Mutating an antibody Fv against human PRELID2

The target is human PRELI domain-containing protein 2 (PRELID2): MGVSVDVHQVYKYPFEQVVASFLRKYPNPMDKNVISVKIMEEKRDESTGVIYRKRIAICQNVVPEILRKSLSTLVILCWKKVSILKVPNIQLEEESWLNPRERNMAIRSHCLTWTQYASMKEESVFRESMENPNWTEFIQRGRISITGVGFLNCVLETFASTFLRQGAQKGIRIMEMLLKEQCGAPLAE

The starting binder, with VH and VL each numbered sequentially, is: VH: QVQLQESGAGLVKPSETLSLTCGVAGGSFSGYYWSWIRQPPGKGLEWIGEIYHSGSTSYNPSLKSRVTISVDTSKSQFSLKLSSVTAADTAVYYCARDEWYYDLSGYFDYWGQGTLVTVSS VL: DIQMTQSPSILSASVGDRVTITCRASQSIYSWLAWYQQKPGKAPTLVIYDASSLESGVPSRFSGTESGTEFTLTISSLQPDDFATYYCQQYDSYPLTFGQGTKLEIK

Predicted starting complex, target first:
Amino acid sequence: MGVSVDVHQVYKYPFEQVVASFLRKYPNPMDKNVISVKIMEEKRDESTGVIYRKRIAICQNVVPEILRKSLSTLVILCWKKVSILKVPNIQLEEESWLNPRERNMAIRSHCLTWTQYASMKEESVFRESMENPNWTEFIQRGRISITGVGFLNCVLETFASTFLRQGAQKGIRIMEMLLKEQCGAPLAE
Amino acid sequence: QVQLQESGAGLVKPSETLSLTCGVAGGSFSGYYWSWIRQPPGKGLEWIGEIYHSGSTSYNPSLKSRVTISVDTSKSQFSLKLSSVTAADTAVYYCARDEWYYDLSGYFDYWGQGTLVTVSS
Amino acid sequence: DIQMTQSPSILSASVGDRVTITCRASQSIYSWLAWYQQKPGKAPTLVIYDASSLESGVPSRFSGTESGTEFTLTISSLQPDDFATYYCQQYDSYPLTFGQGTKLEIK
Repeated sequence: MGVSVDVHQVYKYPFEQVVASFLRKYPNPMDKNVISVKIMEEKRDESTGVIYRKRIAICQNVVPEILRKSLSTLVILCWKKVSILKVPNIQLEEESWLNPRERNMAIRSHCLTWTQYASMKEESVFRESMENPNWTEFIQRGRISITGVGFLNCVLETFASTFLRQGAQKGIRIMEMLLKEQCGAPLAE
Repeated sequence: QVQLQESGAGLVKPSETLSLTCGVAGGSFSGYYWSWIRQPPGKGLEWIGEIYHSGSTSYNPSLKSRVTISVDTSKSQFSLKLSSVTAADTAVYYCARDEWYYDLSGYFDYWGQGTLVTVSS
Repeated sequence: DIQMTQSPSILSASVGDRVTITCRASQSIYSWLAWYQQKPGKAPTLVIYDASSLESGVPSRFSGTESGTEFTLTISSLQPDDFATYYCQQYDSYPLTFGQGTKLEIK
């Protein structure tokens, strides 16, 4: 069993501007948990115009600090029993398919850290809004499934879903900051 | 091609401060951790500590009370000071670059040639 | 501190031999282990990182494996250039620690 977090946001900026800001999103001073991002691969399909990109992100692991501060007996047991939670940083792989002709972009990411205990995946889409062609719709679904820690699986999944939701909210704020900085005020209806 | 080079006095008197500098050439200084590692003659390797280009440090607890590592990003250099030295601090001192999956402390992919520092009266 | 224990301390072998060097961690370090080769009077050089990944420029006769807290460096067909001291090093947690070394010498 796993938990999922769904996000839906409309950026009041055209698709091309939103994509440009997304590709420059990290590193960003507002998200100190993302330490570095490196482009590993980039390919252009000349027949379709689709641009594929693979990136690796290193993120600070804030799980141990949050667990320590909770003071719950279950959380303390988890902290003491699961050494994998103590790694200093986590690694995420992100793949993107930008289709300029169709004005959409698909993104898939997953965690490369903790793979023997957890599956952490995220799918996102940017596309032109049906409400206003000068706006961009963002849809994201994150899923976390934890196995191999026994009865603590549900506690860790609940904690991880909170972390995933907070990360999505932070990403949205970073995007809005970048769009305002680069493109000015949001476009009204 | 990254190149690291240690420099400093090779002879230090007991109770004084050992001081070394590592110059980095041929690559980016920013975005990496930089470490000092020592090896007493005929013995194994001991990690002393590391510094990030921001000035953030981590030290081996066995040496923490006596060690200071500093960085000068404008010169692509970092330095080691080890106070109150004794004969036990006689070693070859290496500087090295930490490569641990972007910005993490980890393994050492580039090493300086090493410099012998002898503590003797 | 995570203690890294290498065995054997000294290994005598002939050119062409298959040799293995073992390193045991005092606790789980996942795959966060590197192997270094050091020749007399020289700095160590990286051979293996992430327990099994071969560093660029290192001959394919070198390989690394892991099982639990035990890590093994294997040289499939020993060459004259391979006689050196080998160190393992963990980078799971601070302080970073090395094994005591294994000297590989000609029989």

Every structure and binding outcome here is a prediction from modeled complexes, and none is a measurement.

Problem 1. Does VL D50->K disrupt the binder's association with the target?

Solution. No, predicted association improves greatly, and this variant becomes the template, the design that further mutations build on. The starting Fv cannot be placed reliably on the target, whereas the mutant can. Its CDR-L2 lysine lies near target R127, however, and like charges ordinarily repel, so this contact does not explain the gain.

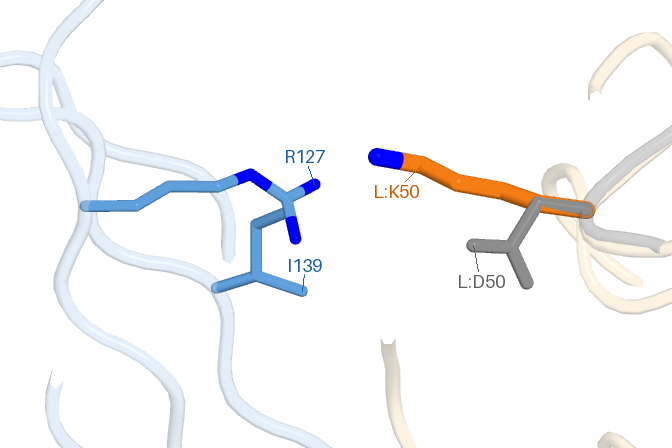
VL D50->K near target R127 and I139, with the old binder laid onto the new pose, the old side chain gray, the new one orange and target residues blue. Dashes in these pictures mark polar contacts in a single prediction; the text goes by what most predictions agree on, which may be fewer bonds.

Problem 2. Statement: VH S58->D would impair recognition of the target. True?

Solution. Not true; predicted recognition stays steady, and the template is kept. In CDR-H2, serine's hydrogen bond to target K121 becomes a salt bridge, and the aspartate also bonds to target S119. VH S105 and VL Y94 lose hydrogen bonds to target R143, which may offset the favorable charge pairing.

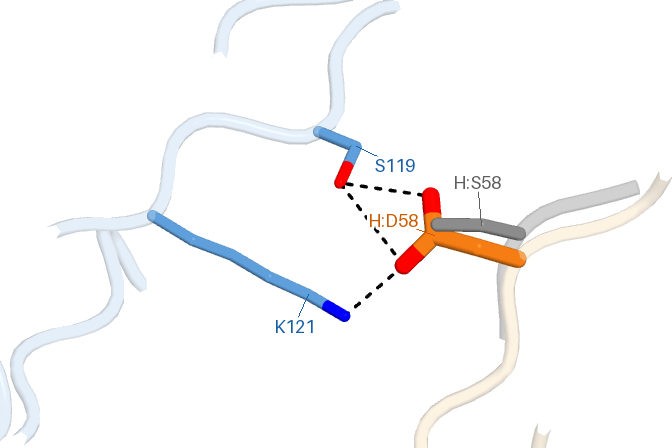
VH S58->D with target S119 and K121.

Problem 3. Would you say VL Y30->S + VL S31->Y is a gain or a loss for binding?

Solution. Seemingly neither; the prediction is a wash, and the template stands. In CDR-L1, position 30 trades packing against target D6 for a hydrogen bond to it. Position 31, previously without a lasting contact, only grazes target I139, so the relocated ring seems to add little.

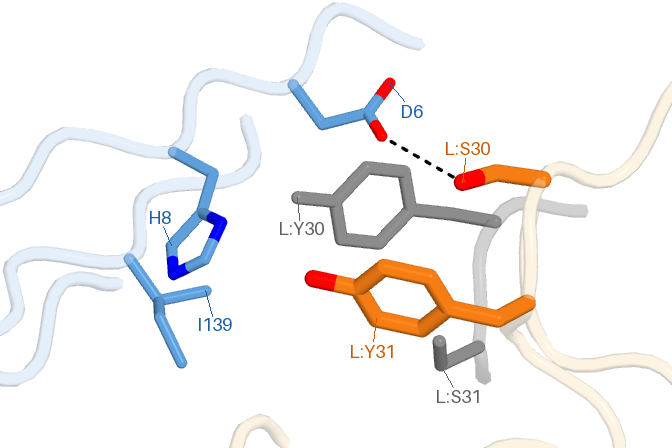
VL Y30->S + VL S31->Y with target D6, H8 and I139.

Problem 4. Explain what VH H53->K + VH S58->D does to binding.

Solution. It leaves predicted binding about unchanged and is not carried forward. In CDR-H2, the histidine only brushes target E95, while lysine forms a salt bridge with it. The aspartate again engages target S119 and K121. As in step 2, hydrogen bonds to target R143 disappear, perhaps canceling the benefit.

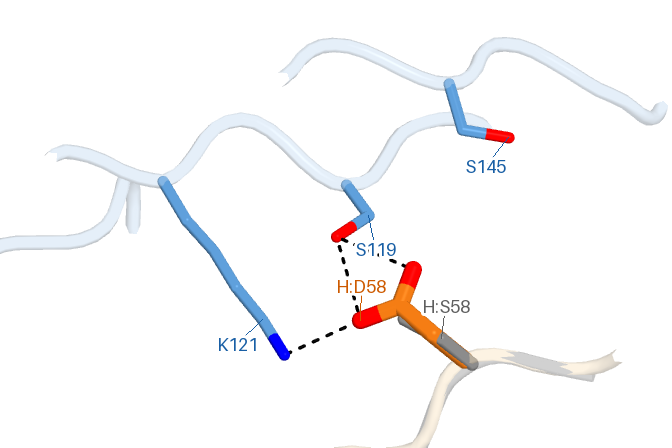
VH S58->D with target S119, K121 and S145.

Problem 5. VH S58->N + VL Y30->S + VL K50->D: good idea or bad idea for binding?

Solution. Bad idea; predicted binding drops sharply, and the template stays. Beforehand, VH S58 bonds to target K121, VL Y30 rests against target D6 and VL K50 lies near target R127. Afterward there is no trustworthy pose to read contacts from. Undoing step 1 is the likeliest cause, although the mutations are not separated here.

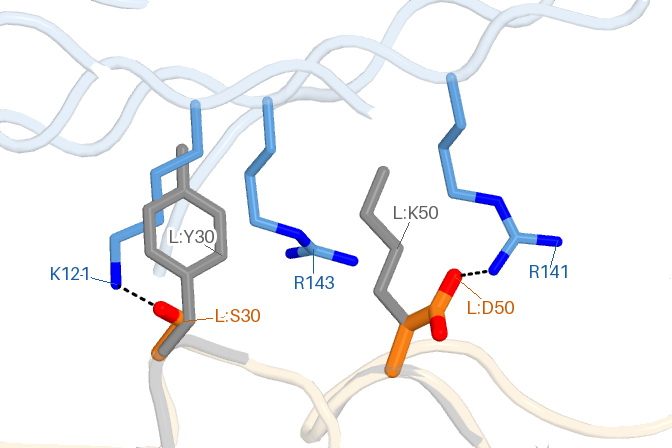
VL K50->D + VL Y30->S with target K121, R141 and R143, the old binder laid onto the new pose.

Problem 6. Does VH S30->R + VL Y30->S + VL K50->D disrupt association with the target?

Solution. Yes, modeled association is severely disrupted, and the mutations are dropped. VH S30, in CDR-H1, has no stable contact in the template, and the variant's placement is too uncertain to assign the arginine one. The start and both uncertain variants share VL D50, suggesting that aspartate is unfavorable there.

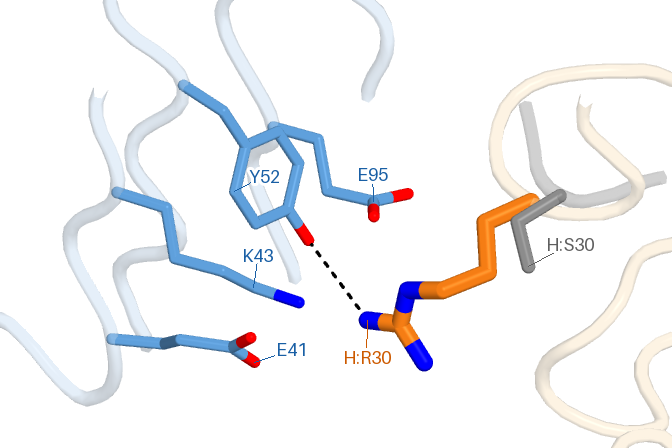
VH S30->R with the target's E41, K43, Y52 and E95.

Problem 7. Statement: VH S56->Y + VH S58->D + VH L104->F would impair recognition. True?

Solution. Not true; recognition is predicted to improve, and this becomes the template. In CDR-H2, VH S56 scarcely reaches target K121, whereas tyrosine lies against target H110, L112, T115 and K121 and hydrogen-bonds to the target backbone at C111 and M120. VH D58 pairs with target K121 and S119 as before. In CDR-H3, phenylalanine keeps leucine's contacts with target E123, I139 and R141 and adds V125.

Broad rings plausibly cover these target strands better. Since VH S58->D alone is neutral, the aromatics are likely contributors, but neither is tested separately.

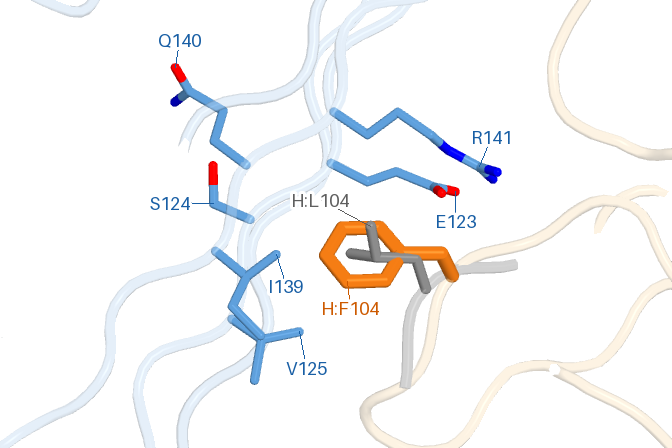
VH L104->F with target E123, V125, I139 and R141.

Problem 8. In your view, is VH W100->R + VL Y30->S a gain or a loss for binding?

Solution. Seemingly neither; computed binding is similar, so the template remains. In CDR-H3, tryptophan leans on target W97. Arginine instead forms a salt bridge with target E123 and bonds to the target backbone at I107 and S124, but it also sits against target R108, where repulsion may offset those gains. VL position 30 again swaps packing on target D6 for a hydrogen bond.

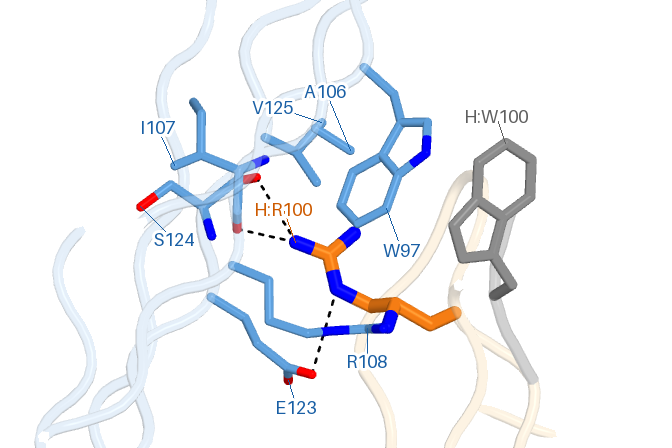
VH W100->R with target W97, I107, R108, E123 and S124.

Problem 9. Explain what VH Y102->T does to binding.

Solution. It leaves modeled binding essentially unchanged and is not kept. This CDR-H3 tyrosine touches target N104 and A106, while the smaller threonine retains only N104. Neighboring VH Y101 gains contacts with target W97 and N104, possibly compensating for the missing ring.

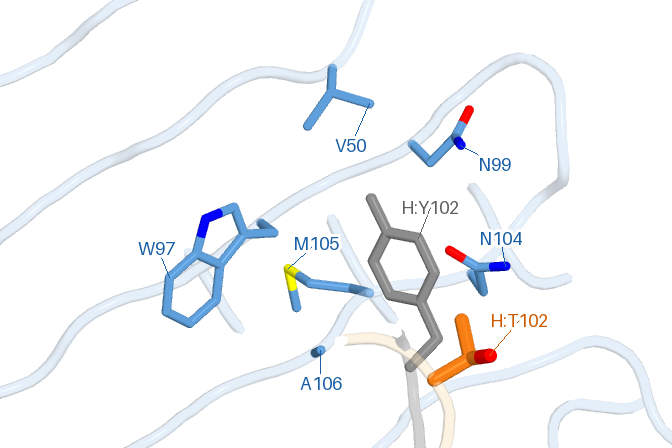
VH Y102->T with target W97, N99, N104 and A106.

Problem 10. VH G106->D: good idea or bad idea for binding?

Solution. Bad idea; predicted binding drops, and the template keeps its glycine. This CDR-H3 residue only skims target R143, whereas aspartate forms salt bridges with target K121 and R143. Meanwhile, VH D58 loses its bridge to that same lysine, and VH Y56 stops packing against it. The added acid appears to compete for a partner that is already engaged.

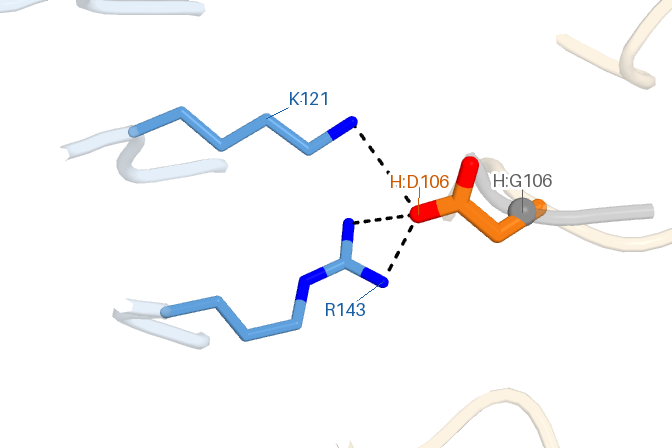
VH G106->D with target K121 and R143.

Problem 11. Does VH W100->T + VL Y30->R disrupt association with the target?

Solution. No, predicted association is slightly promoted, and the pair enters the template. VL R30 preserves tyrosine's packing against target D6 and adds a salt bridge to it. VH T100 gives up tryptophan's contact with target W97 and just grazes target R108, while VH Y101 takes over at W97. The charge pairing is a plausible source of the small gain, but neither mutation is isolated.

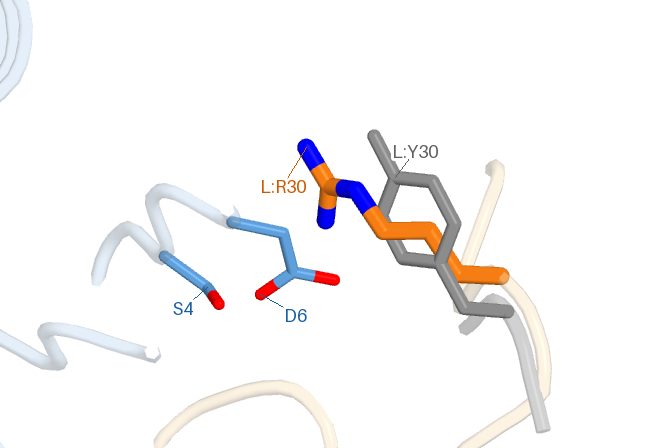
VL Y30->R with target S4 and D6.

Problem 12. Statement: VH H53->K would impair recognition. True?

Solution. True, recognition is predicted to suffer, so the template is unchanged. Histidine's hydrogen bond to target E95 becomes a salt bridge, but the pose shifts, and VH Y56 loses its packing on target T115 and its bond to the target M120 backbone. The same lysine is tolerated within the pair in step 4, before VH Y56 is present, so its cost probably depends on the surrounding loop.

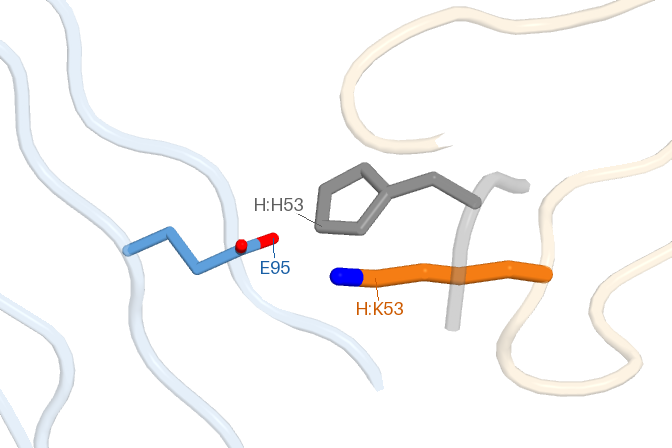
VH H53->K with target E95.

Problem 13. Would you call VL W32->E a gain or a loss for binding?

Solution. Seemingly a loss; expected binding weakens, and the template stands. This CDR-L1 tryptophan packs against target D6 and R141 and hydrogen-bonds to D6. Glutamate offers only a salt bridge to R141, and VH H53 and VH Y56 lose contacts too. A matching charge apparently cannot replace a ring that serves both an acidic and a basic neighbor.

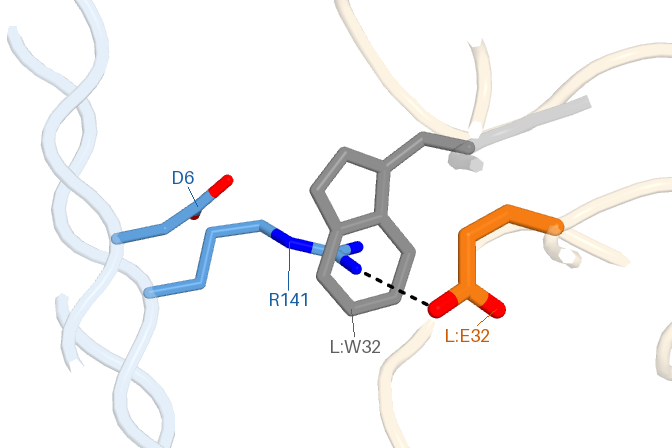
VL W32->E with target D6 and R141.

Problem 14. Explain what VH D98->G + VH Y110->I does to binding.

Solution. It leaves predicted binding about the same and is not adopted. Neither CDR-H3 position makes a persistent target contact before or after, and the contacts gained and lost elsewhere seem to balance.

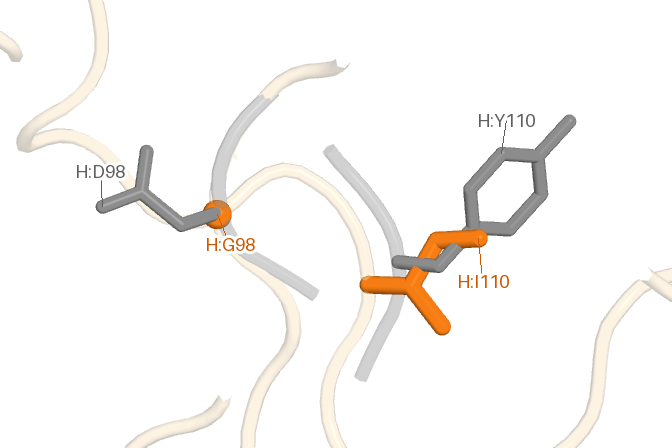
VH D98->G + VH Y110->I, with no target residue close enough to be drawn.

The best design overall is the template from step 11, predicted to bind far better than the start, with a confidently modeled interface. It carries VH S56->Y + VH S58->D + VH W100->T + VH L104->F + VL Y30->R + VL D50->K.

Its sequence is: VH: QVQLQESGAGLVKPSETLSLTCGVAGGSFSGYYWSWIRQPPGKGLEWIGEIYHSGYTDYNPSLKSRVTISVDTSKSQFSLKLSSVTAADTAVYYCARDETYYDFSGYFDYWGQGTLVTVSS VL: DIQMTQSPSILSASVGDRVTITCRASQSIRSWLAWYQQKPGKAPTLVIYKASSLESGVPSRFSGTESGTEFTLTISSLQPDDFATYYCQQYDSYPLTFGQGTKLEIK

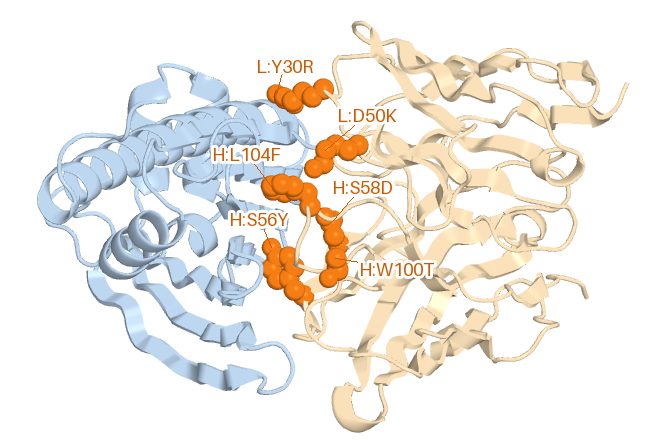
The whole final complex, with the target pale blue, the binder pale orange and side chains that differ from the start as orange spheres.

Against PRELID2, the predictions favor aromatic side chains across the target's strands: VH Y33, VH Y52 and VH Y56 around target H110, VH Y101 on target W97, VH F104 over target V125 and I139, and VL W32 against target D6 and R141. Polar partners complete the interface. The acids VH E50 and VH D58 pair with target K121, basic VL R30 meets target D6, and VH H53 bonds to target E95. VH S105, VL Y91 and VL Y94 supply hydrogen bonds to target R143.

The predictions most strongly favor lysine over aspartate at VL 50, for reasons the contacts leave open, and they tolerate the changes tried at VH 98, 100, 102 and 110. They disfavor salt bridges that come at the expense of established contacts, as with aspartate at VH 106, glutamate at VL 32 or, in the final template, lysine at VH 53.